# Minibinder design against a MurR/RpiR family transcriptional regulator from *Caldifermentibacillus hisashii*

Target: MQFQERIQKYEYKLNDTDDQIIEYIINHKQEITNISIQTLASRLYTVPNTIVRLSKKLGYDGFSHLKNSLKDELVNREIPVENSTYSIIKKHLN

Starting binder: SLKEALERLAELEEELERNEDDEEEASEIIEEMAEAFKEIFELLGGEFEEDEKFELVFEAYGGRPFYLYVDKDPKRAARILKRKIQFLADFLQ

Predicted structure:
Amino acid sequence: MQFQERIQKYEYKLNDTDDQIIEYIINHKQEITNISIQTLASRLYTVPNTIVRLSKKLGYDGFSHLKNSLKDELVNREIPVENSTYSIIKKHLN
Amino acid sequence: SLKEALERLAELEEELERNEDDEEEASEIIEEMAEAFKEIFELLGGEFEEDEKFELVFEAYGGRPFYLYVDKDPKRAARILKRKIQFLADFLQ
């Protein structure tokens, strides 16, 4: 199950802190796969246990599982251009 | 049309950002965004399923599920919907 599918499926049990962590991960996917849980916690002004709890809420065994799964996803896809595509469709093409 | 639905969703996202701190206005915008998502997925040939934990569940084109959850807290619902726009663009690739 891919990261985005897990977020959608388990959104009902996530809180505001979880949302902040998720937004950071979405915007820094390449970086996340290369840093420690302690570095990530420091960047998010939180503690590693919070990141572990989020990882488990998303159905991972822990942060290492999340990182490895996300790394595998990045190998197999293009960069997301959804904001650019969306903007083009929106009003820039009139 | 799909273009029109996507344009409406974009306008609603901008309006939501301007009204994030107004819970009543944000709630109205959120309901409109949920309807825009429903229209988009119907146009993509998706089917709706009702789930006890989700307001709407779509079977995604190509077998990838797409879930729509509208939280009771308007601020969290807004964050979820903004994130869902990112996922929608990825899905459309």

All structures and outcomes here come from a computational model and have not been verified by experiment.

## Helix 3 and its surroundings

For the F54P, K84E, F87H mutant, predicted affinity falls relative to the template (the best design so far, initially the starting binder). Originally, loop residue F54 lies against target K9 and Y12, while on helix 3, K84 pairs with target E11 and F87 covers target Q4, I7, Q8 and I26. The mutant has no reliable pose. Repulsion between E84 and target E11 is one possible cause.

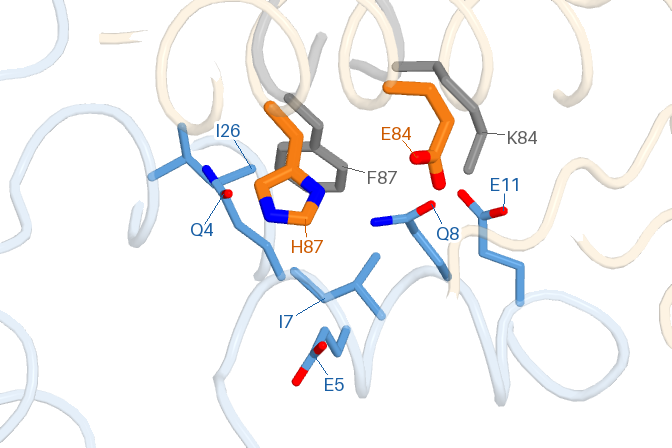
F87H and K84E laid onto the earlier pose near target Q8, E11 and I26, with old side chains gray, new ones orange and target residues blue. Dashes in these pictures mark polar contacts in a single prediction; the text goes by what most predictions agree on, which may be fewer bonds.

By the model's reckoning, the D90W mutant binds about as well as the template, which is kept. On helix 3, D90 touches target Q4 and forms a salt bridge with target R77. Tryptophan rests against R77 instead, but the pose shifts and contacts with target I7 and I22 are lost, perhaps offsetting any benefit.

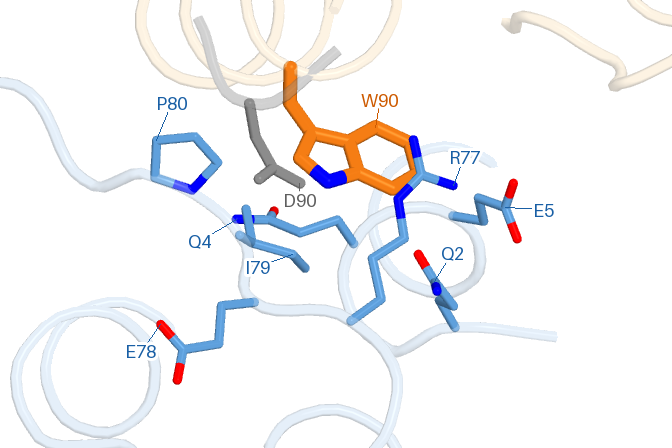
D90W near target Q4, R77, I79 and P80.

## Helix 1 and the loops

If you make K3H, predicted binding stays put, and so does the template. On helix 1, K3 only grazes target I89 and the histidine finds no lasting partner, so little seems at stake.

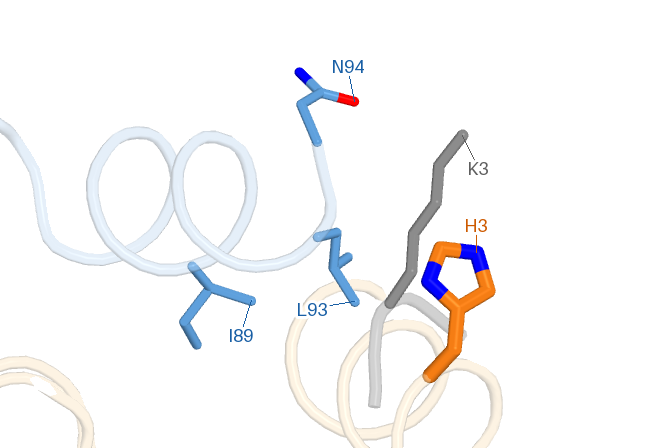
K3H near target I89 and L93.

For the F54H mutant, computed affinity rises. Histidine preserves the loop's packing against target K9 and Y12 and adds a hydrogen bond to the K9 backbone. A ring that can also make polar contacts appears to suit this spot. F54H enters the template.

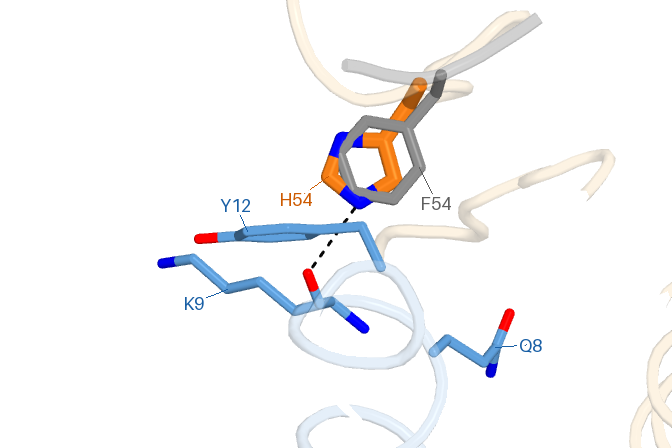
F54H near target Q8, K9 and Y12.

By the model's reckoning, the K3H, K84H, Q93L mutant is a stronger binder than the template. Position 84 trades its salt bridge with target E11 for hydrogen bonds to target Q8 and E11, and binder H54 now reaches the Q8 backbone. Neither H3 nor the terminal L93 holds a steady contact here. The bonding around Q8 may explain the gain, though no edit is isolated. All three carry forward.

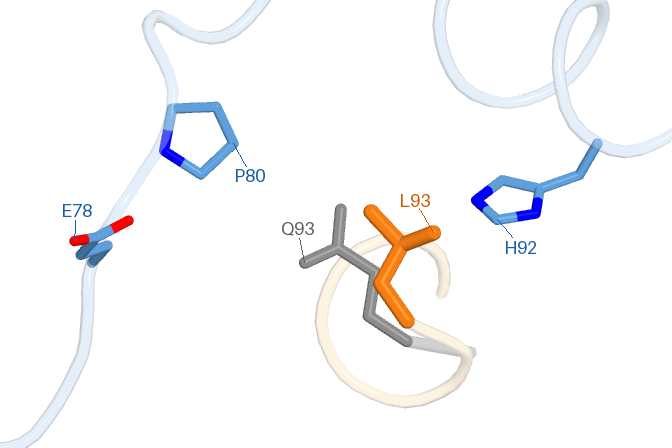
Q93L near target E78, P80 and H92.

## Strand 2 and the flanking helices

If you make A10L, P65Y and D90W, predicted binding goes up sharply. On helix 1, leucine extends the contact at position 10 from target I89 to Y86 as well. On strand 2, Y65 forms a backbone hydrogen bond to target E5, plausibly using the amide hydrogen that proline lacks. W90 nestles among target Q4, I26, K29, I79 and P80, which the aspartate scarcely reached. Since D90W alone was neutral earlier, its value may depend on context. All three join the template.

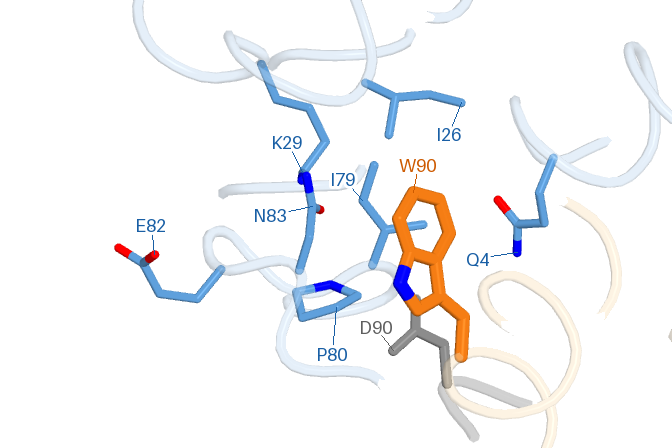
D90W near target Q4, I26, K29, I79 and P80.

For the F66S mutant, predicted affinity falls steeply and no convincing pose remains. F66 lies against target Q8, between strand residues that hydrogen-bond to the target. Serine is probably too small to replace that packing or support the strand.

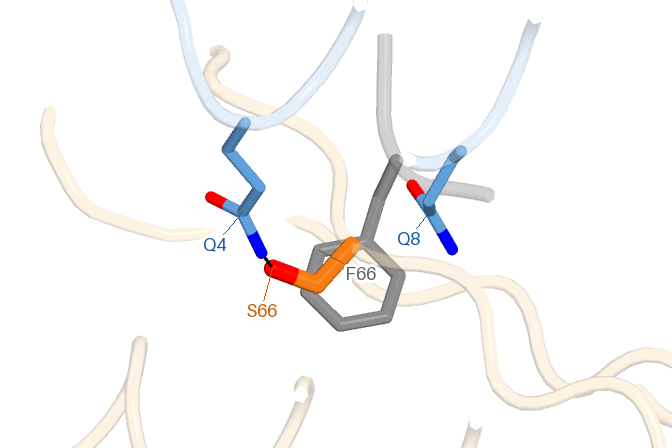
F66S near target Q4 and Q8.

By the model's reckoning, the I85V mutant matches the template, and it is not adopted. Both side chains merely brush target T85 and I89 from helix 3, so trimming a methyl group seems to cost little.

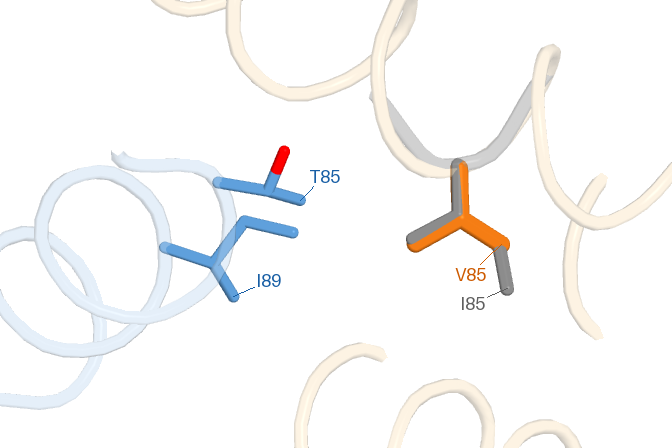
I85V near target T85 and I89.

If you make K53I, A89G and W90S, predicted binding drops sharply, leaving no dependable pose. In the template, loop residue K53 leans on target Y12, A89 fits against target T85, I88 and I89, and W90 fills the neighboring site. Glycine and serine strip nonpolar surface from helix 3, and glycine may loosen it, but the edits cannot be separated.

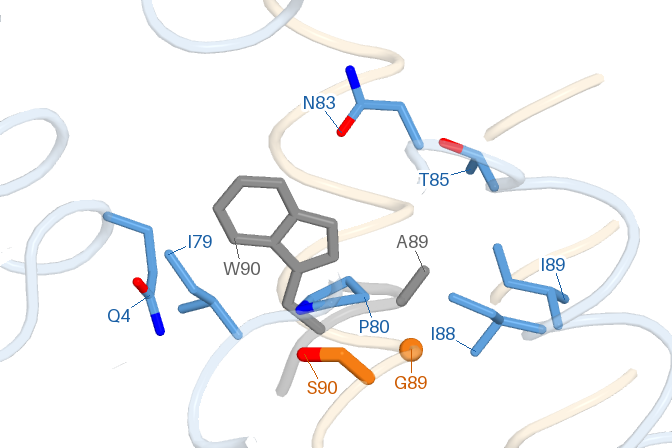
W90S and A89G laid onto the earlier pose near target Q4, I79, P80, T85, I88 and I89.

## The target's acidic patch

For the F66Y, I80K, R83A mutant, computed affinity falls a long way. Y66 still meets target Q8, and K80 keeps its contact with target E11 while adding a salt bridge to target D19. Alanine, however, gives up the salt bridges from R83 to target E11, D19 and E23, along with its packing on target I22 and I26. That loss is the likeliest cause.

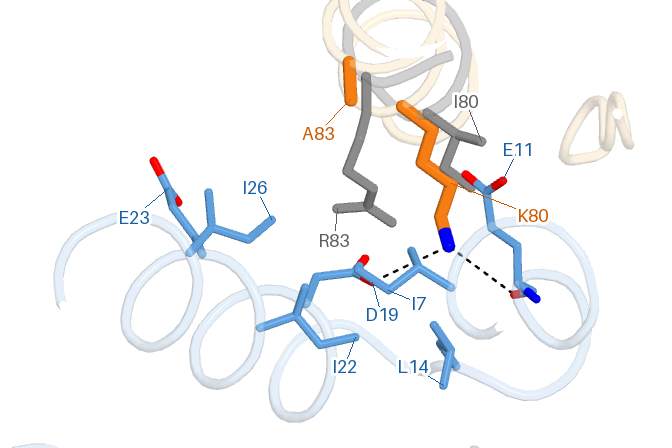
R83A and I80K near target E11, D19, I22, E23 and I26.

By the model's reckoning, the Y69P, R76K, R79Q mutant is a far weaker binder, with no trustworthy pose. In the template, loop residue Y69 covers target E11 and Y12. On helix 3, R76 pairs with target D16 and D19 and hydrogen-bonds to the target's L14 backbone, while R79 also pairs with D16. The edits remove a ring, an arginine's bonding geometry and a charge; any could matter.

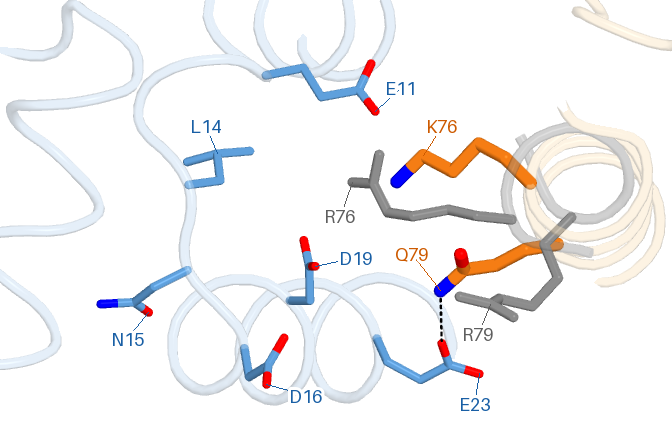
R76K and R79Q near target L14, D16 and D19.

If you make R76Y, predicted binding goes down steeply, and the model cannot place the binder with confidence. Tyrosine has no charge to offer target D16 and D19. This single edit suggests that arginine's network with those acids and the L14 backbone anchors the interface.

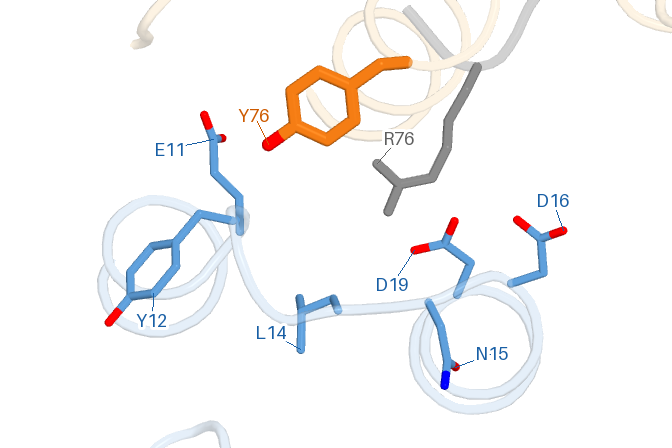
R76Y near target L14, D16 and D19.

## The target's terminal segments

For the E7A, I80A, A89I mutant, predicted affinity falls. Position 7 on helix 1 stays marginal, A80 retains little of isoleucine's contact with target E11, and the new I89 touches target I88 and I89 but no longer T85. Binder Y65 also loses its bond to target E5. Despite new hydrogen bonds elsewhere, a cavity at 80 or crowding at 89 could explain the decline.

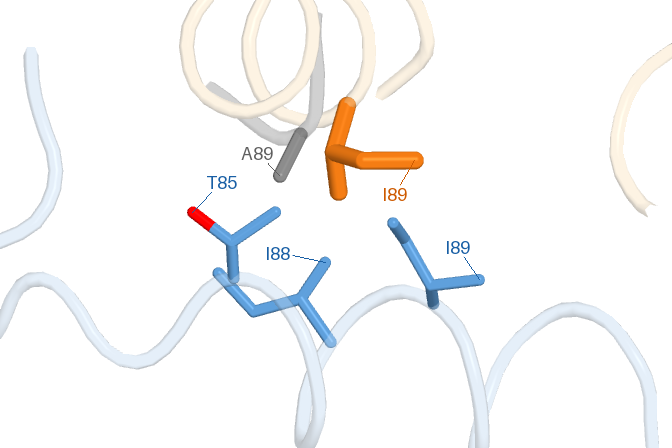
A89I near target T85, I88 and I89.

By the model's reckoning, the R64A mutant binds far more weakly and has no settled pose. R64, on strand 2, hardly reaches target E5, so direct contacts do not explain this. Longer-range attraction or support for the binder's fold may be involved.

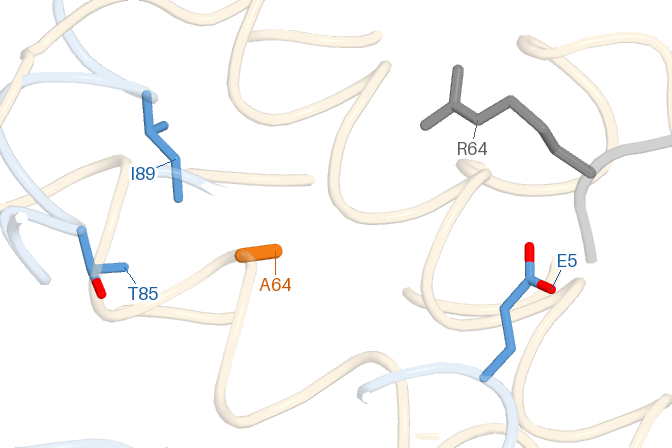
R64A laid onto the earlier pose near target E5, T85 and I89.

If you make L6A, F87M and A89V, predicted binding goes down markedly. On helix 1, A6 keeps target L93 but loses target I89. M87 holds target Q4, I7 and Q8 but misses I26. V89 keeps alanine's partners, while binder L92 and R83 lose target H92 and E23, respectively. Thinner hydrophobic packing is a plausible shared cause.

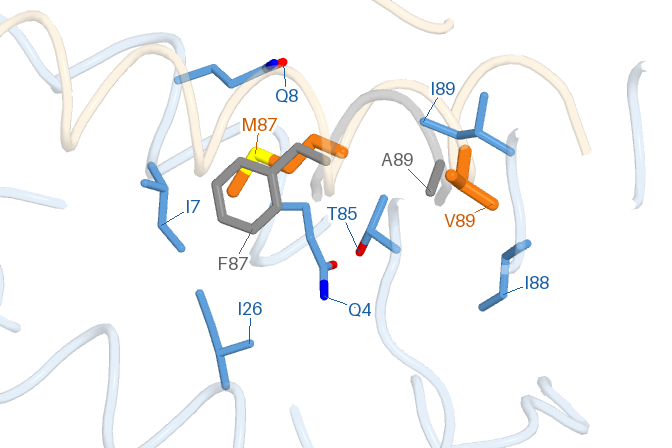
F87M and A89V near target I7, I26, T85, I88 and I89.

For the R64K mutant, computed affinity stays level and the template is unchanged. Lysine only skims target Q2 and E5. Given the alanine result, position 64 seems to need a long or positive side chain more than a specific contact.

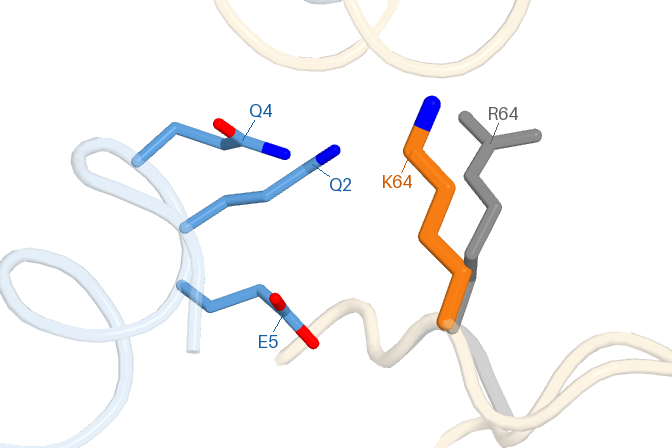
R64K near target Q2, Q4 and E5.

By the model's reckoning, the L10Y, K53E, Q86S mutant is a much weaker binder. Y10 leaves target Y86 and I89 for H92, E53 still touches target Y12, and S86 on helix 3 loses target N83. The pose shifts, and binder A89 parts from target T85 and I88. Tyrosine may be too bulky for the leucine's site, though the other edits could contribute.

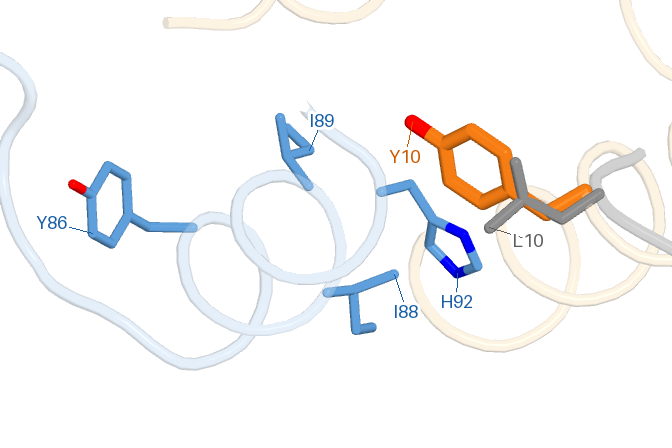
L10Y near target Y86, I89 and H92.

## The whole interface

The best design carries K3H, A10L, F54H, P65Y, K84H, D90W and Q93L, and is predicted to bind far better than the starting binder.

Final binder: SLHEALERLLELEEELERNEDDEEEASEIIEEMAEAFKEIFELLGGEFEEDEKHELVFEAYGGRYFYLYVDKDPKRAARILKRHIQFLAWFLL

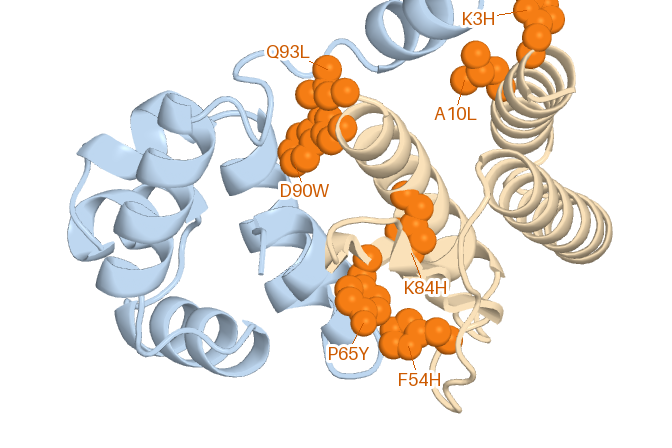
The final complex, with the target pale blue, the binder pale orange and side chains that differ from the start as orange spheres.

The predictions favor arginines at binder positions 76, 79 and 83, facing target E11, D16, D19 and E23. Along the target's E5 to Y12 stretch, they favor backbone hydrogen bonds from binder 65 and 67, aromatic rings at 66 and 69, and histidine at 54. Position 64 accepts arginine or lysine.

The preferred nonpolar surface has leucines at binder 6 and 10 against target I89, a small alanine at 89, and F87 and W90 around target Q4 and I26. Much of this evidence comes from combined edits.

The clearest changes to avoid are F66S, R76Y and R64A, each sharply unfavorable alone in the model. Grouped edits also argue against an acid at 84, shrinking 83 or 90, and enlarging 89.